Interviewer: How can a nanobody grip a helix crowded with charges of both signs, when water competes for every polar contact?

Designer: That is the problem posed by this site, a helix and neighbouring strands on a DUF2452 domain-containing protein from Hydrotalea. All structures and outcomes here are model predictions, untested by experiment.

Interviewer: The target sequence is: MSVLPYASSVGSVVIQPTKQGMIKHKALTAMEEQTNMQLEQIKQQIELLARQAQEIRKRRELSLMIYDAQINFKPQIGQVYYLYEKKDGNYLLSLVAPKEWAGSGPFKQFLASVQLLTDHTWVEVA

The starting nanobody, numbered sequentially rather than by an antibody scheme, is: EVQLVESGGGVVQPGGSLRLSCAASGFTLVILVMYWYRQAAGIERELIASISIYGSTKYVDSVKGRFTISRDNSENTMYLQMNSLRAEDTGLYYCASDRGLSEDPSADSMDYWGQGTLVTVSS

Here is the predicted structure of the unmutated complex.
């Protein structure tokens, strides 16, 4: 018991941040912040590329649907048309917008507003 | 967090009907195609129906004319109306989707799955 204060001081040495321990801690925190920022930038680039891939897939699907659609007119470049699913499950491309149909119309649902471009591809318009 | 949650399963008699729902939440990308799979005991999951964001549908032959898939894009919810149910339709029904980076509809290509809803058709 005679050395309890000394042994307690040794065994209870106050652990304080050293200058090197504080420098290491700040460096680890900065490294974590920097690497997290880099990972976030990469995630944003991946999302951008995924959105571009989705747009390509949308345009391909839309073009295939119009290829299969019933079209009772010659489409004109720049003109907006309306793509519908008919009640029998086949597609219809029409000049008549959804709210311009009298009553129930011939369709099960409206699918998209589309426009023929000068390169003869189809795109969805708002 | 991305989630797909199925509902509407249950027990029905042959010839009966059920309507399944799949609610999607937490997606940051547009869900281009949503899928219904089913799994009978001891068998791999099989694709039975799909619907694109534009409403284009595909069905496996065994359900054509009996099942109707539909989709509400404003609520990110897909439905499967099952009519004229048969005993072989019994199974666990899953909704699934991918991130839109592949057009492969195989189960290995799906990034997200629901927990499934059980449909039992018993005579």
């Amino acid at each position: 018991m005679s050395v309890l204060p000394y042994a307690s001081s040794v065994g209870s040495v106050v652990i304080q941040p050293t200058k090197q321990g504080m420098i290491k801690h700040k460096a680890l925190t900065a490294m974590e912040e920097q690497t997290n920022m880099q990972l976030e930038q990469i995630k944003q680039q991946i999302e951008l590329l995924a959105r571009q891939a989705q747009e390509i897939r949308k345009r391909r699907e839309l073009s295939l649907m119009i290829y299969d659609a019933q079209i009772n007119f010659k489409p004109q470049i720049g003109q907006v048309y309306y793509l519908y699913e008919k009640k029998d499950g086949n597609y219809l491309l029409s000049l008549v917008a959804p709210k311009e149909w009298a009553g129930s119309g011939p369709f099960k649902q409206f699918l998209a507003s589309v426009q023929l471009l000068t390169d003869h591809t189809w795109v969805e318009v708002a | 967090e991305v989630q797909l949650v199925e509902s509407g399963g249950g027990v029905v008699q042959p010839g009966g009907s059920l309507r399944l729902s799949c609610a999607a939440s937490g997606f940051t990308l547009v869900i281009l195609v949503m899928y219904w799979y089913r799994q009978a005991a001891g068998i791999e999951r099989e694709l039975i129906a799909s619907i694109s964001i534009y409403g284009s549908t595909k069905y496996v032959d065994s359900v054509k004319g009996r099942f109707t898939i539909s989709r509400d894009n404003s609520e990110n919810t897909m439905y499967l109306q099952m009519n004229s149910l048969r005993a072989e339709d019994t199974g666990l029904y899953y909704c699934a989707s991918d991130r839109g980076l592949s057009e492969d509809p195989s189960a290995d290509s799906m990034d997200y799955w629901g927990q499934g809803t059980l449909v039992t058709v018993s005579s």

What does V30Q/I53F do to the binder?

Designer: In CDR1, V30 has a backbone hydrogen bond with target Q54; in CDR2, I53 has no stable contact. The variant ranks higher and becomes the running best. Q30 keeps that bond and adds one to target K58, while F53 rests against K58 and forms a backbone bond with target E61, as does binder Y54. Either mutation could be responsible.

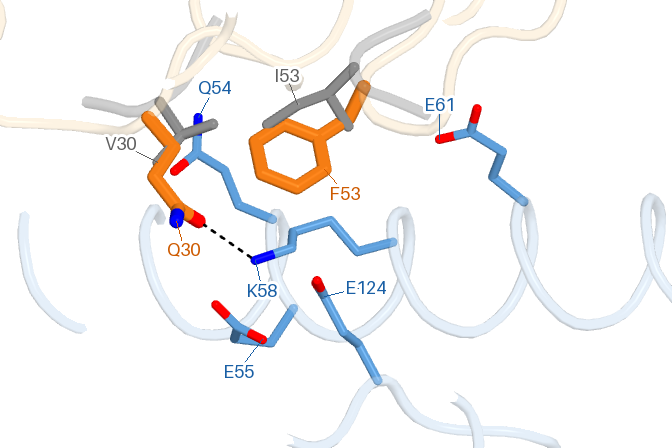
V30Q/I53F, with old side chains gray, new ones orange, and target residues including Q54, K58 and E61 blue. The close-ups each come from a single predicted structure, whose polar contacts are dashed; the text goes by what most predictions agree on, which may be fewer bonds.

Interviewer: And L29M, where the CDR1 leucine lies against target R51 and Q54?

Designer: It is predicted to be neutral, so leucine stays. Methionine makes no lasting contact, suggesting that this packing contributes little.

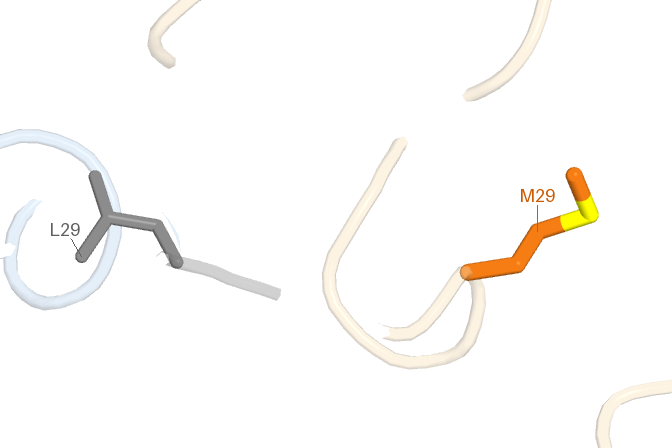
L29M, with the old binder overlaid on the new pose.

Interviewer: What about Y54W in CDR2?

Designer: Y54 nestles among target K58, E61, L62, M65, A112 and E124, hydrogen bonding to E124 as well as E61. The variant is a far poorer predicted binder, with no reliable pose. Tryptophan is larger and lacks the hydroxyl, so it may spoil both fit and bonding.

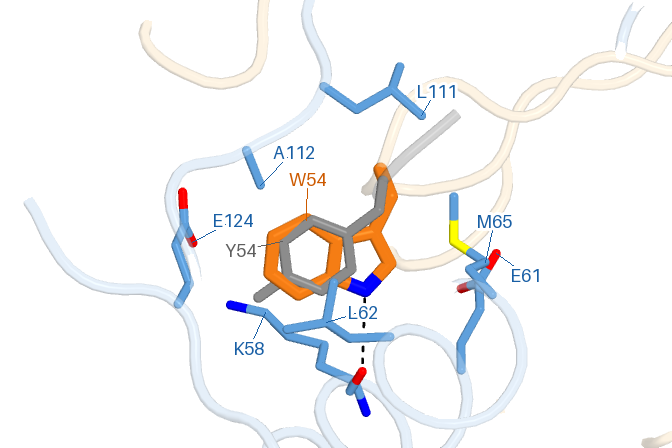
Y54W among target K58, E61, M65 and E124.

Interviewer: In CDR3, R99 only grazes target Q54. How does R99Y fare?

Designer: It ranks far lower, and the binder cannot be placed with confidence. That faint contact does not explain the loss, though arginine's charge or flexibility may matter.

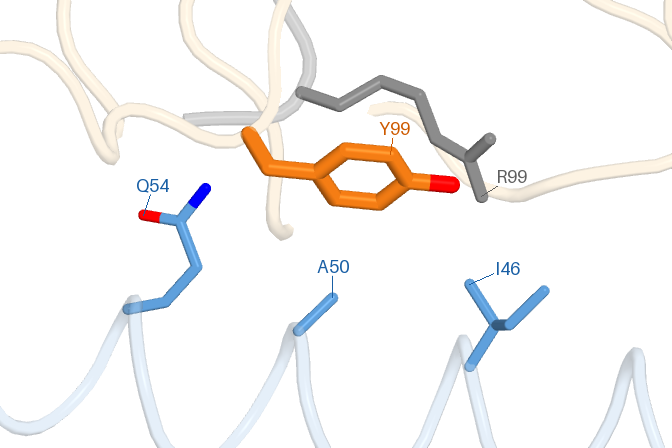
R99Y beside target I46, A50 and Q54.

Interviewer: And L101I, where the CDR3 leucine sits against target A50?

Designer: The ranking is about the same, and leucine is retained. Isoleucine just brushes target A50 and R57, so close packing here seems dispensable.

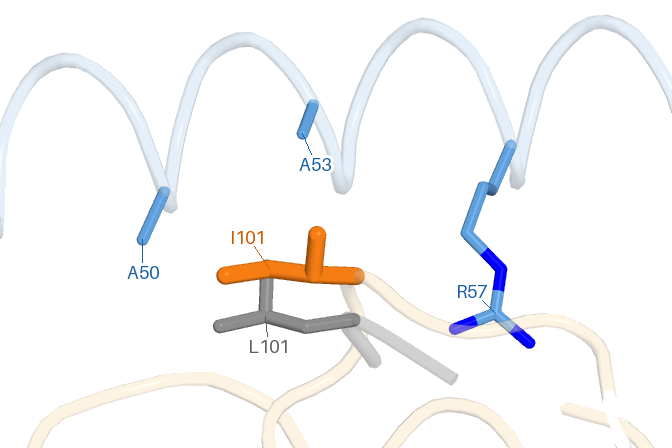
L101I with target A50, A53 and R57.

Interviewer: I31 in CDR1 has no steady partner. What happens with I31D?

Designer: It is predicted to be beneficial and is carried forward. D31 forms a salt bridge with target K58, and binder F27 settles against target R51 and Q54, although binder Y54 loses its backbone bond to target E61. Replacing an idle hydrophobic group with a complementary charge probably helps.

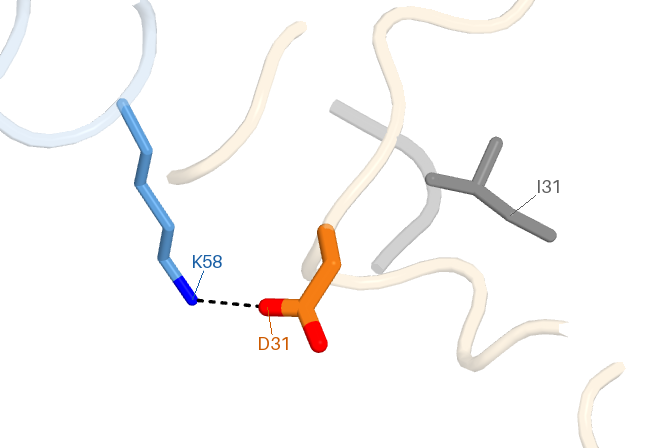
I31D near target K58, with the old binder overlaid on the new pose.

Interviewer: What about S56I? In the running best, that CDR2 serine has no persistent contact.

Designer: This variant is superior by the score and becomes the running best. I56 packs against target M65, E85, Y91 and L111, where helix meets strands. Backbone bonds also form from binder F53 and Y54 to target E61, and from binder G55 to target Q109. The branched nonpolar side chain likely covers a largely hydrophobic patch and steadies the loop.

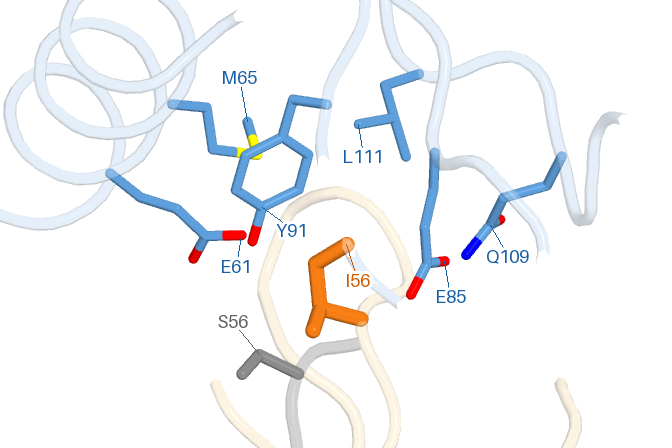
S56I with target M65, E85, Y91 and L111.

Interviewer: L32 in CDR1 leans on target Q54. How does L32R compare?

Designer: It ranks far lower. Arginine scarcely reaches Q54, and the pose shifts. New contacts appear, but binder F27, Q30 and G55 lose their links to target R51, K58 and Q109, respectively. A long, charged side chain may not fit the original arrangement.

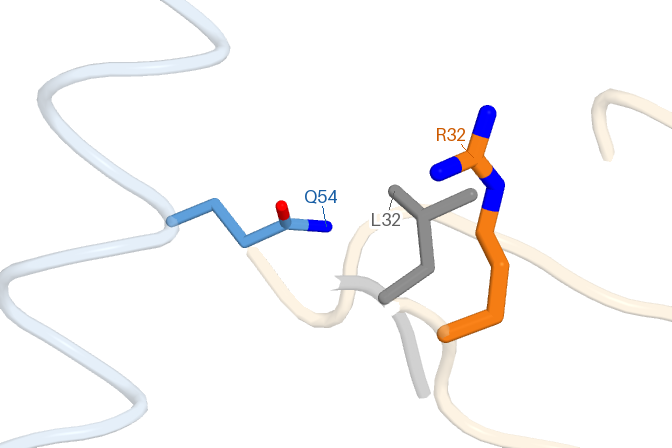
L32R beside target Q54.

Interviewer: And S102N, where the CDR3 serine lightly touches target R57?

Designer: It is predicted to be neutral, so serine stays. Asparagine touches R57 just as lightly, which suggests a peripheral position.

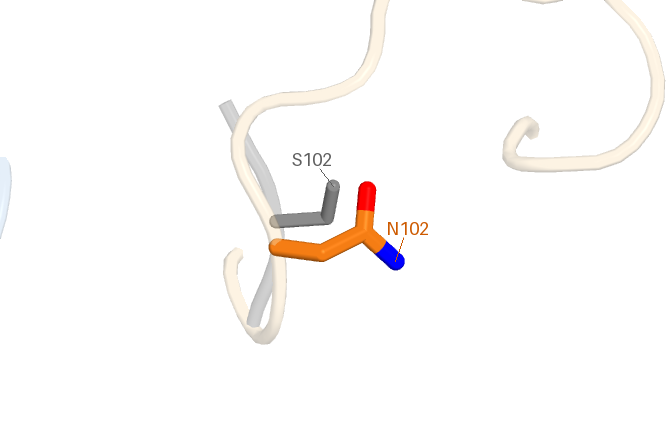
Close-up of S102N.

Interviewer: What does L32Y do, replacing that leucine against target Q54 with a ring?

Designer: It gives a much poorer predicted binder. Tyrosine hardly meets Q54, and the pose shifts with the same gains and losses as for arginine. Since charged and neutral replacements behave alike, size or shape is the likelier cause.

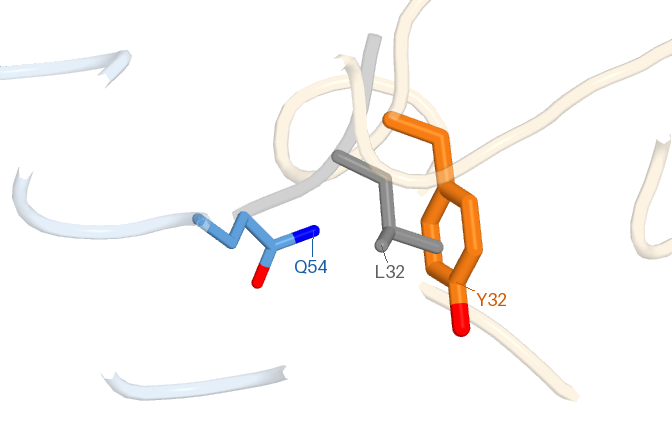
L32Y beside target Q54.

Interviewer: S52 in CDR2 hydrogen bonds to target E61. What about S52R?

Designer: It is predicted to be strongly deleterious. Arginine forms a salt bridge with E61 but also approaches the positive target R57. Backbone bonds vanish between binder Q30 and target K58, and from binder F53 and Y54 to E61. Repulsion and crowding probably outweigh the new ion pair.

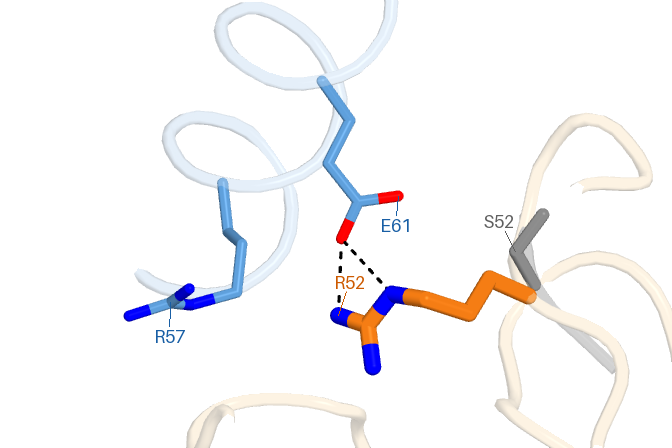
S52R with target R57 and E61.

Interviewer: And I56Q, at the isoleucine covering target M65, E85, Y91 and L111?

Designer: It ranks lower. Glutamine only skims target E61, M65, Y91 and L111, and binder Y54 and G55 lose their backbone bonds. As with serine, a polar side chain seems less suited to this patch.

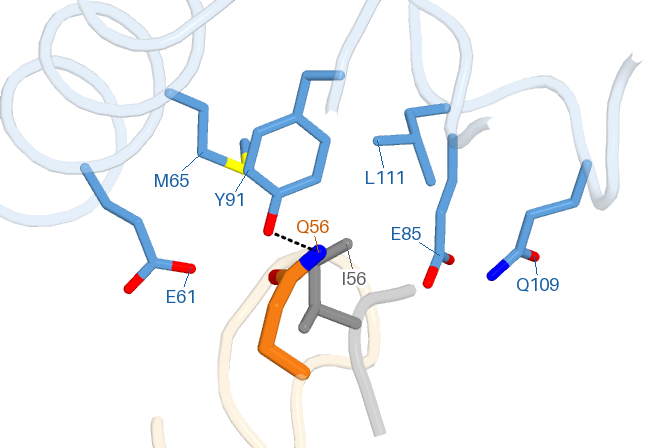
I56Q with target E61, M65, Y91 and L111.

Interviewer: How does F53D turn out?

Designer: F53 lies across target R57, K58 and E61, with a backbone bond to E61. The variant is far inferior by the score. Aspartate pairs with R57 and still touches K58, but sits near the negative E61. Binder V33 gains contact with R57, while F27 loses target R51, and binder Q30 and D31 lose their bonds to K58. Lost ring packing and charge repulsion are plausible causes.

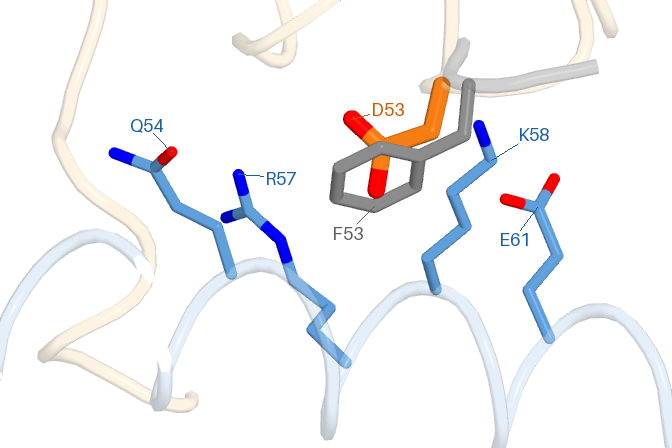
F53D with target R57, K58 and E61.

Interviewer: What about F53I/S102G, changing that same ring and the serine that grazes target R57?

Designer: It ranks far lower. I53 keeps its packing with target R57 and K58 and the backbone bond to target E61, but no longer packs against E61. G102 gains a backbone bond to R57. Binder F27, Q30 and D98 lose links to target R51, K58 and Q54, respectively. The missing ring may matter, but so may glycine's flexibility.

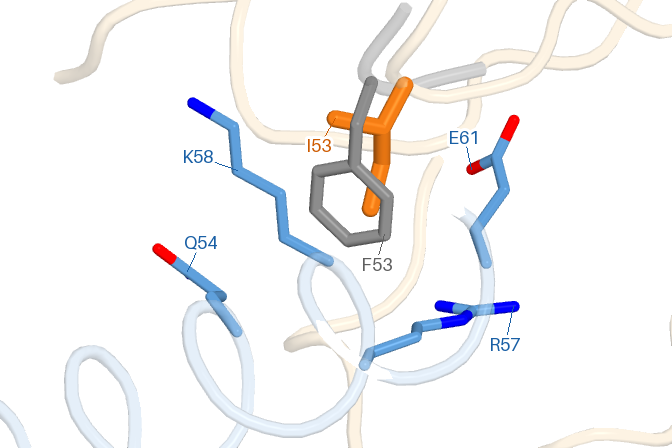
F53I with target Q54, R57, K58 and E61.

Interviewer: And S52K/F53T, replacing the serine bonded to target E61 and the ring beside it?

Designer: It is a poorer predicted binder. K52 touches E61 without serine's hydrogen bond. T53 bonds to E61 but packs only against target K58, and binder Q30 and Y54 lose backbone bonds. Crowding at binder position 52 or reduced packing at 53 could account for it.

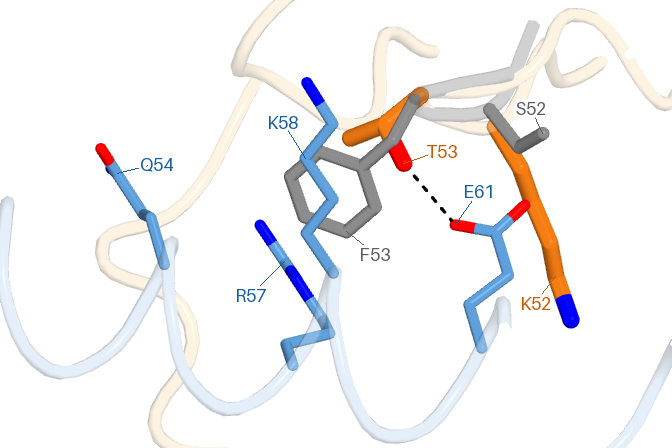
S52K/F53T with target R57, K58 and E61.

Interviewer: What happens with S52R/Y112K?

Designer: S52 bonds to target E61, while Y112 in CDR3 packs against target E47 and hydrogen bonds to it. The pair is predicted to be highly deleterious. R52 again bridges to E61 close to target R57, K112 has no stable partner, and several CDR1 contacts rearrange. S52R alone ranks far lower too, so the cost of Y112K is unclear.

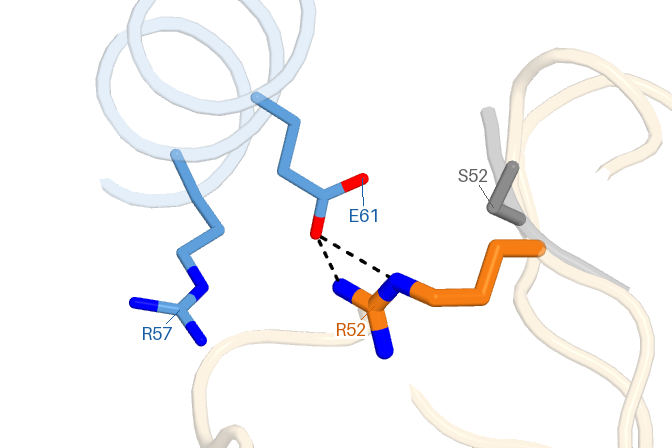
S52R from the paired variant, with target R57 and E61.

Interviewer: Which variant is best overall?

Designer: V30Q/I31D/I53F/S56I, which ranks far higher than the start, with moderate confidence in its predicted interface. Its sequence is: EVQLVESGGGVVQPGGSLRLSCAASGFTLQDLVMYWYRQAAGIERELIASISFYGITKYVDSVKGRFTISRDNSENTMYLQMNSLRAEDTGLYYCASDRGLSEDPSADSMDYWGQGTLVTVSS

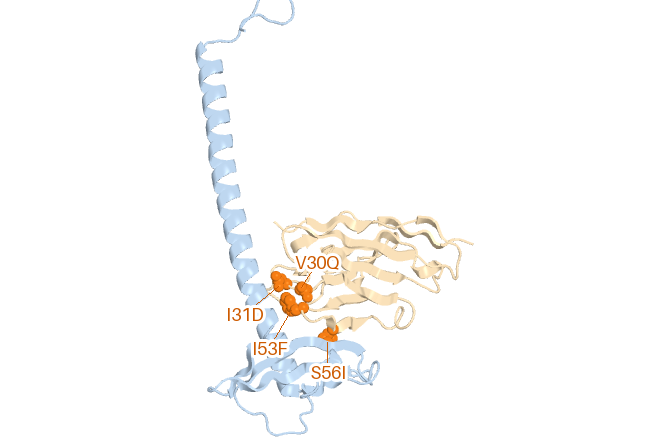
The final complex, target pale blue and binder pale orange, with side chains that differ from the start as orange spheres.

Interviewer: So what does this target want from a binder?

Designer: The predictions favor a closely fitted CDR2: a small hydrogen-bonding serine at 52, phenylalanine at 53 across target R57, K58 and E61, tyrosine at 54 reaching target E124, and a nonpolar isoleucine at 56 on the patch around target M65. In CDR1 they favor an acid at 31 facing target K58 and a compact leucine at 32; Q30 also bonds to K58, though its own contribution is never isolated. In CDR3 they favor keeping R99, which in the final model packs against target I46 and A50 and pairs with target E47.

Binder positions 29, 101 and 102 tolerate the conservative mutations tried. The predictions disfavor bulkier residues at 32 and 54, tyrosine at 99, polar residues at 56, and charges at 52 or 53. Target R57 and E61 lie one helical turn apart, so a charge that pairs with one risks repelling the other.